The target is an ArsR family transcriptional regulator from Pseudomonadota.

Target sequence: MPAIETRKLNVGEAAALLKVLSNPHRLLAVYLLLFDELSVGELNRQLPLSQSALSQHLAILRAHDIVTTRREAQVVYYRLSRPEVREIIMLLQTI

Starting antibody Fv, with its heavy (H:) and light (L:) chains each numbered sequentially: VH: DVKLVESGGGLVKLGGSLKLSCAASGFTFSDYWMSWVRQTPEKRLELVAVISESGLLIYYPDTVKGRFTISRDNAQNTLYLQMSSLKSEDTALYYCARLDAFKGLAMDYWGQGTTLTVSS VL: DVVMTQTPLSLPVSLGDQASISCRSSQSVIDSYGRKFLHWYLQKPGQSPKLLIYKISKRASGVPDRFSGSGSGTDFTLKISRVEAEDLGVYFCSQTIQDPITFGGGTKLEIK

A model of the two together, with the target as the first chain:
């Protein structure tokens, strides 16, 4: 039978991830990116933030490897880069 | 090159069991949602099961819920479908398909399929 | 479940003609944030399905530009500007907005 713990929990790493996701604006940005790639402009249309505030939140998400970017011509697109984040957000839809 | 190869199909009696496998190569298997989709003799496509990257999220339609189990082994790059309590309506060509989250979960690569025939 | 209805069931064409295939969903497959969950597949004779168009209008890799997808709400269209022999087969629409993922019944593109 599998043990309750099949892999040791890295409490520090888990706490850091949850702290980043606890901000409502960052949480909504991640939710919008669950199954899509979006430009900064597309994200900004859905988030009630100044462009500079959105950029700061996106920088935090990038610093924690939650999102990554690619450039297509003059447009920067964001996408999720950690599969466990998608799974976490999907589970949160049940609360 | 993305490659998905199903195996394990065959002829099974009503109420029997069978396990399908799908060997994946050419991509990072653990980054993708995976699915089983069957094509009926009438050529209709039906979802059988979906599994997320780590296996944390799984979905079964009511037609197979409780009878079929999807699983994945990310170390061996293999997707499985354990089928039990087989019915005549389970007769179909079973495809392994990769879902790309960044394409809205479109199934961007499919295997060639393996045939299940359920006989009385 | 989201029901996907395709018309016509069979579409006879001459090579070089424009073809148009309709898909209707029983509820919206575009969410409240504008995210799109409608896709098209082509199954050529004797082959497995292959992704053709995703997110309503984006062509999959290697798909020629004579294929285009459009639509909104619950009504979607796949167009082929000049049908070639390699385009013959069965076209399926599909939605991924909610479980279960569902497919249309198919439209067979065939020569008159």
């Amino acid at each position: 039978m599998p043990a309750i713990e099949t892999r040791k929990l890295n409490v520090g790493e888990a706490a850091a991830l949850l702290k980043v996701l606890s901000n409502p604006h960052r949480l909504l940005a991640v939710y919008l990116l669950l199954f899509d790639e979006l430009s900064v402009g597309e994200l900004n249309r859905q988030l009630p933030l100044s462009q500079s505030a959105l950029s700061q939140h996106l920088a935090i998400l990038r610093a924690h490897d939650i999102v990554t970017t690619r450039r297509e011509a003059q447009v920067v697109y964001y996408r999720l880069s950690r599969p466990e984040v998608r799974e976490i957000i999907m589970l949160l839809q049940t609360i | 090159d993305v490659k998905l190869v199903e195996s394990g199909g065959g002829l099974v009696k009503l109420g029997g069991s069978l396990k399908l496998s799908c060997a994946a190569s050419g991509f990072t298997f653990s980054d993708y949602w995976m699915s089983w989709v069957r094509q009926t003799p009438e050529k209709r496509l039906e979802l059988v099961a979906v599994i997320s990257e780590s296996g944390l999220l799984i979905y079964y339609p009511d037609t197979v819920k409780g009878r079929f189990t999807i699983s994945r082994d990310n170390a061996q790059n293999t997707l499985y479908l354990q089928m039990s309590s087989l019915k005549s309506e389970d007769t179909a060509l079973y495809y392994c398909a990769r879902l790309d989250a960044f394409k809205g979960l479109a199934m961007d690569y499919w295997g060639q399929g393996t045939t299940l025939t359920v006989s009385s | 479940d989201v029901v996907m209805t395709q018309t016509p069931l069979s579409l006879p064409v001459s090579l070089g003609d424009q073809a148009s295939i309709s898909c209707r969903s029983s509820q919206s497959v575009i969410d409240s944030y504008g995210r799109k969950f409608l896709h098209w597949y082509l199954q050529k004779p004797g082959q497995s399905p292959k992704l053709l168009i995703y997110k309503i209008s984006k062509r999959a890799s290697g798909v020629p530009d004579r294929f285009s997808g459009s639509g909104s709400g619950t009504d979607f269209t796949l167009k082929i500007s000049r049908v070639e022999a390699e385009d013959l087969g069965v076209y399926f629409c599909s939605q991924t907005i909610q479980d279960p993922i569902t497919f249309g019944g198919g439209t067979k593109l065939e020569i008159k």

Every structure and binding outcome here is a computational prediction, not a measurement.

## Trial 1

Does H:A101Q leave predicted binding better or worse than in the starting design? Neither; it looks about equal.

In CDR-H3, H:Ala101 rests against the target's Phe35 and Arg86. Glutamine keeps both contacts and adds a backbone hydrogen bond to target Asp36, but H:Phe102 loses target Leu80. Gain and loss may cancel, and alanine stays.

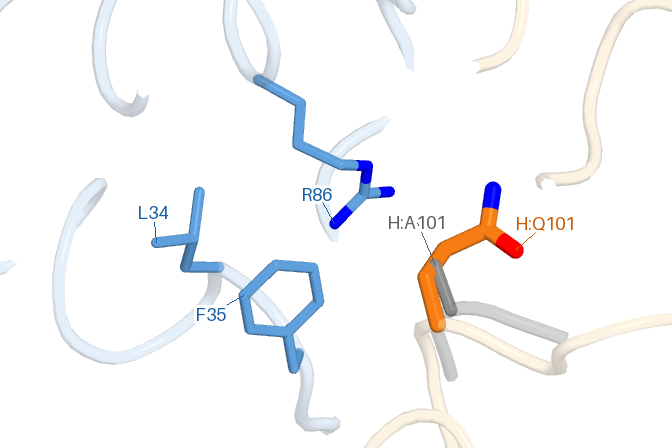
H:A101Q near Leu34, Phe35 and Arg86, with the old side chain gray, the new one orange and target residues blue. In every panel, a dashed line is a polar contact in that particular model; a bond that most other predictions lack is treated as absent in the text.

## Trial 2

If the H:S54L variant were built, would it be expected to outbind the best design so far? Probably not; they would be even.

H:Ser54 in CDR-H2 hydrogen bonds to target Glu87 through both side chain and backbone. Leucine keeps the backbone bond and leans on Glu84 and Glu87, which may offset the missing hydroxyl. Serine is retained.

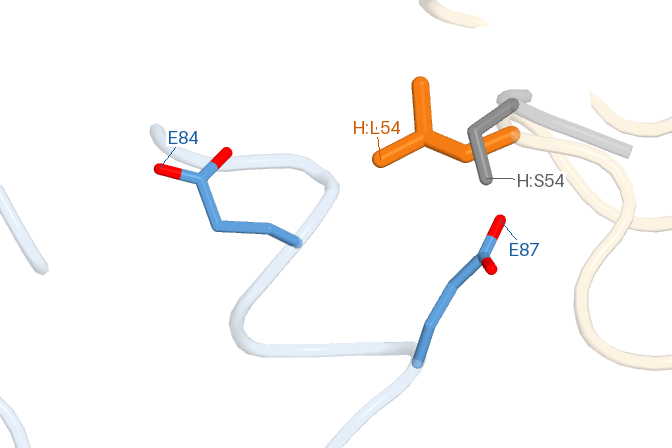
H:S54L beside target Glu84 and Glu87.

## Trial 3

Is the H:G55D/L:R35F variant predicted to be a stronger or a weaker binder than the best design so far? A weaker one.

H:Gly55 in CDR-H2 only grazes target Glu87, while L:Arg35 in CDR-L1 lies against target Tyr31 and hydrogen bonds to its side chain and backbone. The variant cannot be placed reliably on the target. Aspartate might repel Glu87, and phenylalanine cannot make arginine's hydrogen bonds, but the two effects cannot be separated. Both edits are dropped.

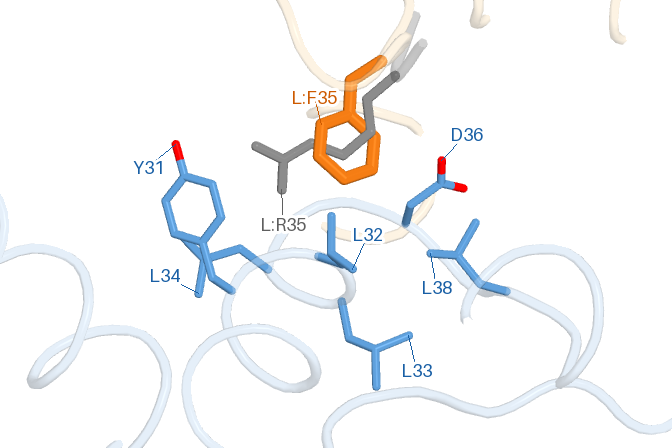
L:R35F with target Tyr31, Leu32 and Asp36.

## Trial 4

If you tried L:K55Y, what would you anticipate for binding? The prediction is a decline.

L:Lys55 in CDR-L2 forms a salt bridge with target Asp36, which uncharged tyrosine cannot replace. No trustworthy bound arrangement emerges, so the lost charge pair is a plausible cause only. Lysine stays.

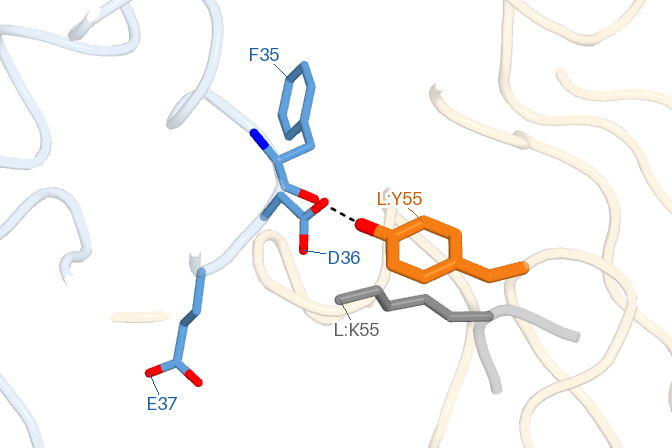
L:K55Y near target Phe35, Asp36 and Glu37.

## Trial 5

Does L:R35H favor or disfavor binding? It is predicted to favor it.

Arginine at this CDR-L1 position engages only target Tyr31. Histidine gives up the bond to that side chain, but hydrogen bonds to the backbones of Tyr31 and Leu32 and nestles against Tyr31, Leu32 and Phe35. L:Lys55 also gains a bond to the Phe35 backbone. A compact polar ring seems to suit this mix of greasy side chains and accessible backbone. The variant becomes the best design so far.

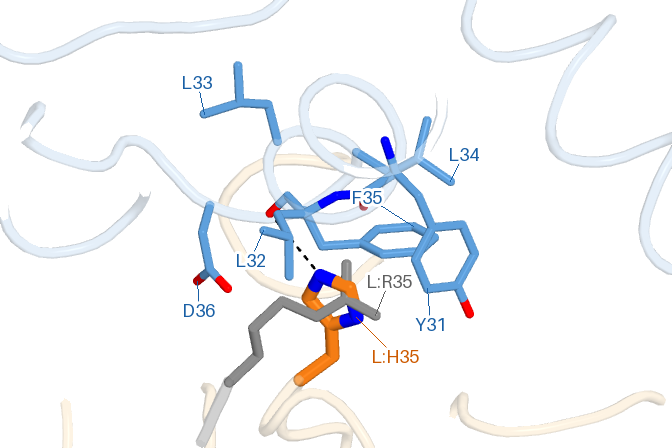
L:R35H among target Tyr31, Leu32 and Phe35.

## Trial 6

Does H:L57I leave modelled binding better or worse than in the best design so far? Worse.

H:Leu57 in CDR-H2 covers Met90 and Leu91 on a target helix. Isoleucine touches Glu87 and Met90 instead, and L:His35 loses target Phe35. Although other binder residues gain contacts, branching nearer the backbone apparently fits this hydrophobic patch less well. Leucine stays.

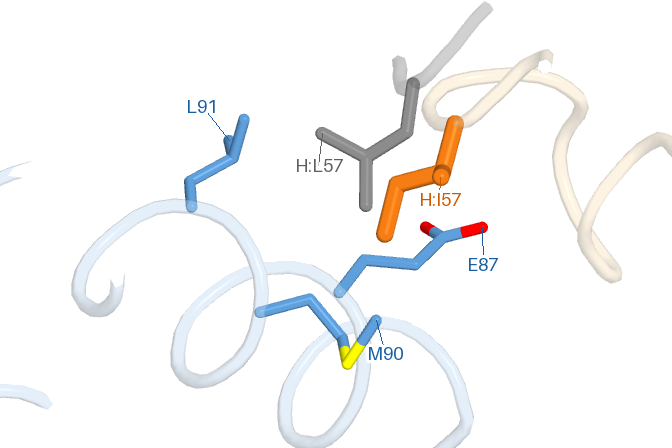
H:L57I with target Glu87, Met90 and Leu91.

## Trial 7

Would an H:A101P/L:G34F variant be expected to outbind the best design so far? Most likely, yes.

Proline in CDR-H3 keeps alanine's contact with target Arg86. In CDR-L1, glycine has no lasting target contact, and phenylalanine merely brushes Gln46. These contacts hardly explain the gain. Either edit might steady its loop, but neither can be credited alone. Both are carried forward.

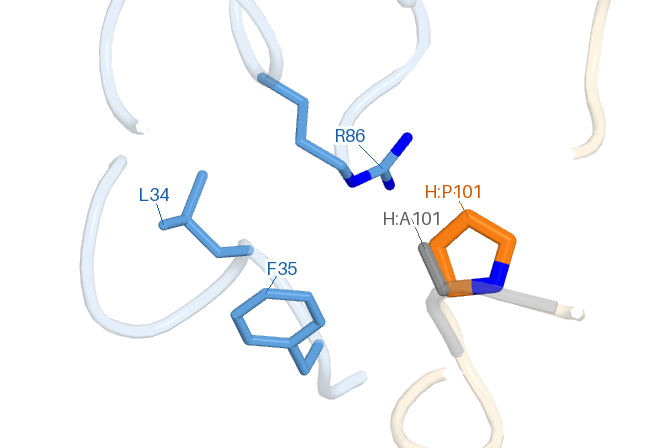
H:A101P near target Leu34, Phe35 and Arg86.

## Trial 8

Is the H:F102S variant predicted to be stronger or weaker than the best design so far? A much weaker binder.

H:Phe102 in CDR-H3 lies against Arg79 and Leu80 on a target strand. Serine only skims Arg79 and the loop around Asp36. Elsewhere, H:Trp33 loses target Met90 and L:Lys55 loses its bond to the Phe35 backbone. The large ring probably anchors the loop by burying surface that serine cannot cover, and it is retained.

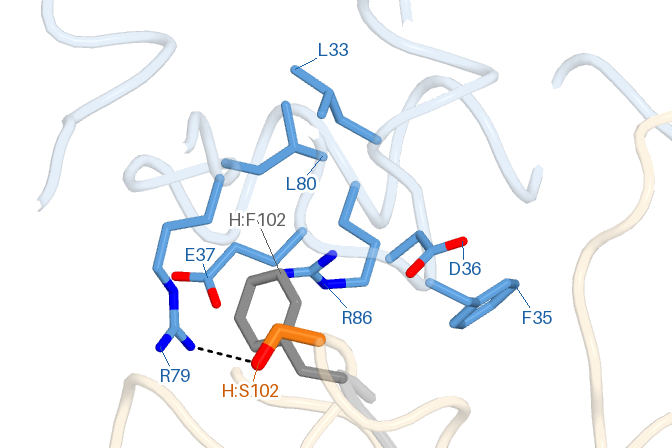
H:F102S with target Phe35, Asp36, Glu37, Arg79 and Leu80.

## Trial 9

If you tried H:S54L on the current best design, what would you anticipate? Essentially no change in predicted binding.

Leucine again trades serine's side-chain bond to target Glu87 for surface contact, now with Pro83, Glu84 and Glu87, while the backbone bond survives. The hydroxyl appears replaceable, but with no gain, serine stays.

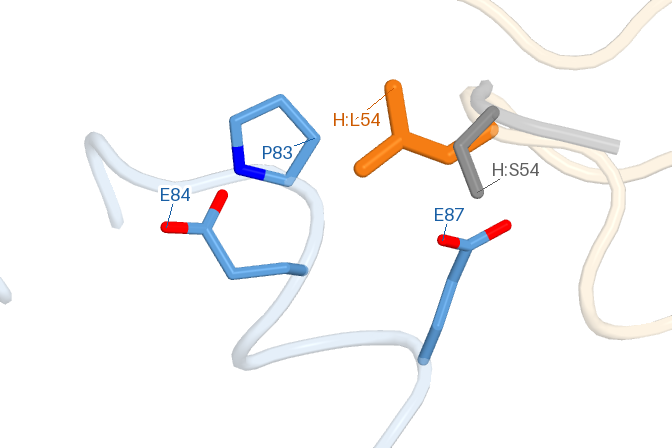
H:S54L beside target Pro83, Glu84 and Glu87.

## Trial 10

Does L:H35K favor or disfavor binding? It is predicted to disfavor it.

Lysine keeps histidine's bonds to the target backbone at Tyr31 and Leu32, and adds one at Leu34. Yet of the snug contacts with Tyr31, Leu32 and Phe35, only the first remains. Since arginine also trails histidine, the ring's fit seems to matter more than extra hydrogen bonding or positive charge. Histidine stays.

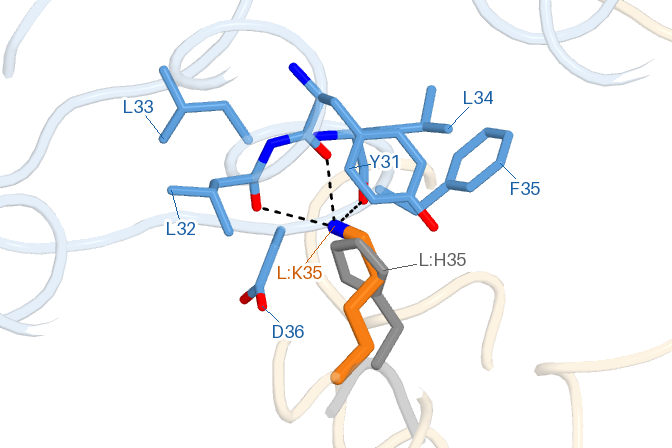
L:H35K among target Tyr31, Leu32, Leu34 and Phe35.

## Trial 11

Does L:D31N leave computed binding better or worse than in the best design so far? Worse.

Both aspartate and asparagine at this CDR-L1 position make only glancing contact with target Tyr31, so direct contacts do not explain the result. L:His35 loses target Phe35 and H:Phe102 loses Leu80, hinting at a wider shift once the charge is gone. Aspartate is kept.

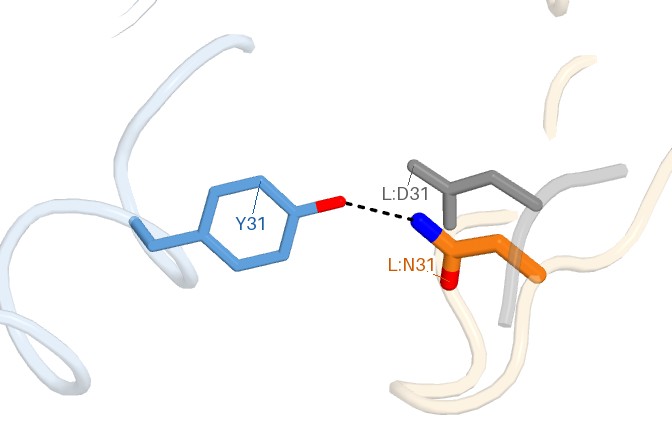
L:D31N near target Tyr31.

## Trial 12

Would an H:S54L/H:L56I variant be expected to outbind the best design so far? Probably not; it would fall short.

In CDR-H2, H:Leu54 again replaces a hydrogen bond with contacts at target Glu84 and Glu87. H:Ile56 touches Glu87 just as leucine does. Because H:S54L alone is neutral, suspicion falls on isoleucine or on the combination, though the contacts show no cause. Neither edit is kept.

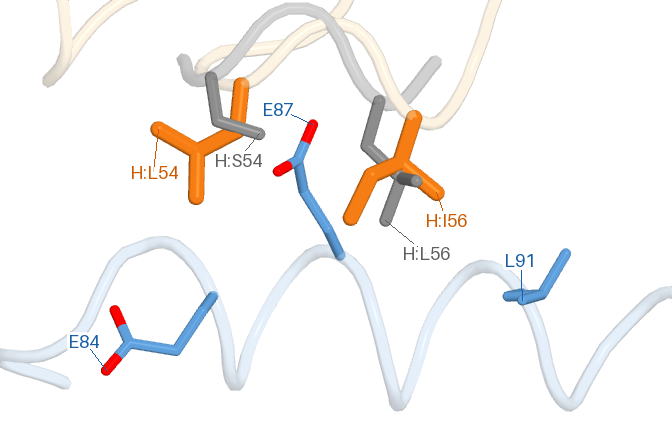
H:S54L/H:L56I with target Glu84, Glu87 and Leu91.

## Trial 13

Is the H:S54L/H:L105A variant predicted to be a stronger or a weaker binder than the best design so far? A weaker one.

H:Leu54 makes the same contacts as when tried alone on this design. In CDR-H3, H:Leu105 presses against target Phe35, which alanine no longer reaches. That lost hydrophobic contact is the likely cost, even though H:Trp33 picks up Phe35. Both edits are discarded.

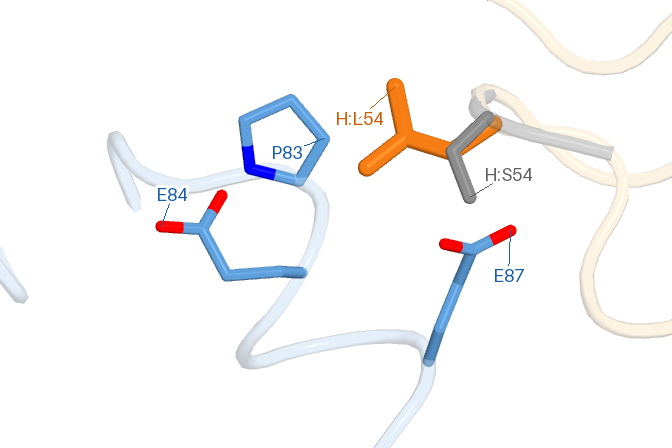
H:S54L with target Pro83, Glu84 and Glu87.

## Trial 14

If you tried H:P101W, what would you anticipate for binding? A decline is predicted.

Proline in CDR-H3 touches only target Arg86, whereas tryptophan also reaches Leu34, Phe35 and Met90. However, CDR-H2 loses contacts with Pro83, Glu87 and Met90. Glutamine was tolerated in place of alanine, but this much bulk may push the neighboring loop off the target helix. Proline stays.

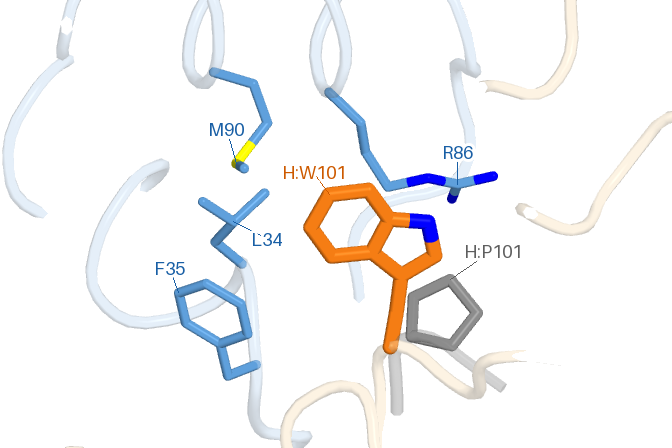
H:P101W among target Leu34, Phe35, Arg86 and Met90.

## Trial 15

Does H:S54A/H:F102D favor or disfavor binding? It is predicted to disfavor it strongly.

H:Ala54 loses both of serine's bonds to target Glu87. H:Asp102 forms a salt bridge with target Arg79, but gives up Leu80 and sits near the like charge of Glu37. The edits are not separated here, although the large drop with H:F102S suggests that losing the ring matters again. Neither is adopted.

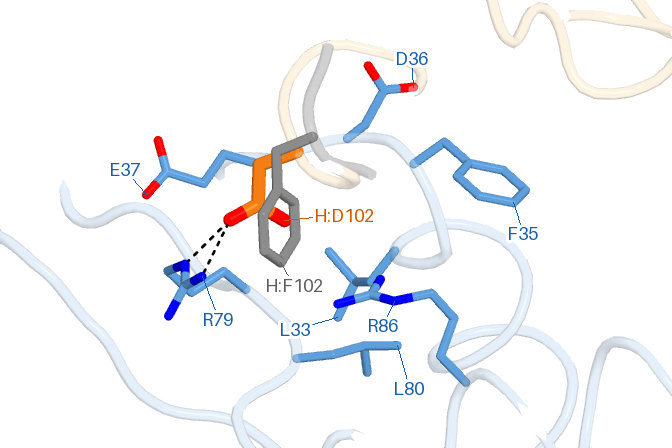
H:F102D with target Glu37, Arg79 and Leu80.

## Trial 16

Does L:Q98G leave predicted binding better or worse than in the best design so far? Better.

Neither glutamine nor glycine at this CDR-L3 position holds a steady contact with the target, so contacts offer no explanation. Glycine may let the loop settle differently, but that is conjecture. The edit is carried forward.

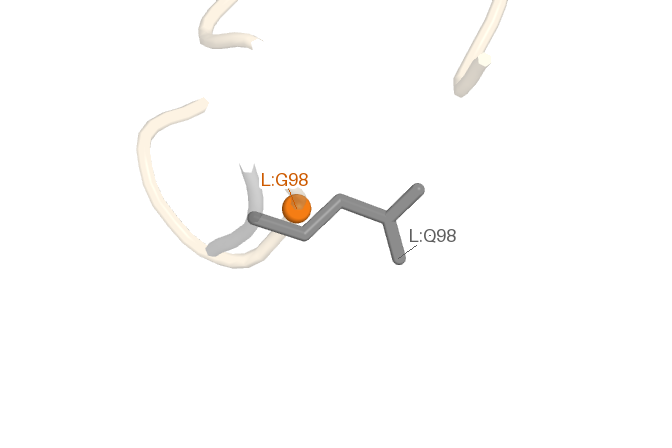
L:Q98G, with no target residue close enough to be drawn.

## Trial 17

Would an L:Y33R variant be expected to outbind the best design so far? Probably not; it would fall far short.

L:Tyr33 in CDR-L1 sits against Leu28, Tyr31 and Leu32 on a target helix. Arginine loses all three and just grazes Gln46, while H:Phe102 loses target Leu80. A flexible, charged side chain seems a poor substitute for a ring on this hydrophobic surface. Tyrosine stays.

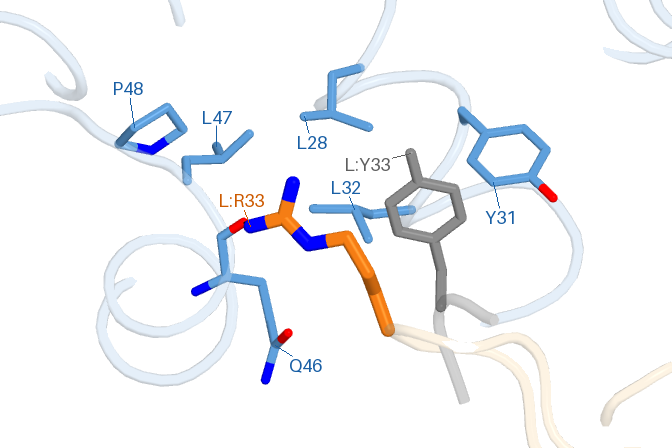
L:Y33R with target Leu28, Tyr31, Leu32 and Gln46.

## What the target wants

The best design overall carries H:A101P and L:G34F/L:R35H/L:Q98G. It has a confidently modelled interface and is predicted to bind far better than the start.

Final sequence: VH: DVKLVESGGGLVKLGGSLKLSCAASGFTFSDYWMSWVRQTPEKRLELVAVISESGLLIYYPDTVKGRFTISRDNAQNTLYLQMSSLKSEDTALYYCARLDPFKGLAMDYWGQGTTLTVSS VL: DVVMTQTPLSLPVSLGDQASISCRSSQSVIDSYFHKFLHWYLQKPGQSPKLLIYKISKRASGVPDRFSGSGSGTDFTLKISRVEAEDLGVYFCSQTIGDPITFGGGTKLEIK

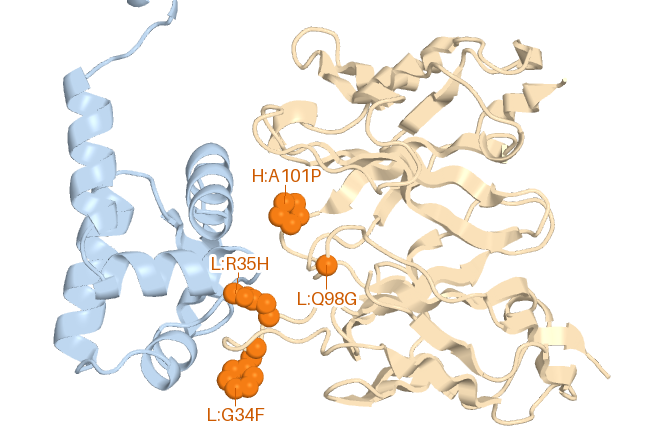
The final complex, with the target pale blue, the binder pale orange and side chains that differ from the start as orange spheres.

The predictions favor two aromatic anchors: L:Tyr33 on target Leu28, Tyr31 and Leu32, and H:Phe102 on target Arg79 and Leu80. At L:35 they prefer histidine, which combines close packing with bonds to the target backbone. They also favor leucine at H:57 for Met90 and Leu91, leucine at H:105 for Phe35, and lysine at L:55 for Asp36.

CDR-H2 grips target Arg86 and Glu87, with either serine or leucine acceptable at H:54. Keep L:Asp31, which hydrogen bonds to target Tyr31 in the final model, along with the H:Pro101/L:Phe34 pair and L:Gly98, whose benefits the contacts leave unexplained.

The predictions argue against small or charged replacements for the aromatic anchors, tryptophan at H:101, and isoleucine at H:57 or probably H:56. Extra contacts at one position do not ensure a better design, especially when they come with losses elsewhere.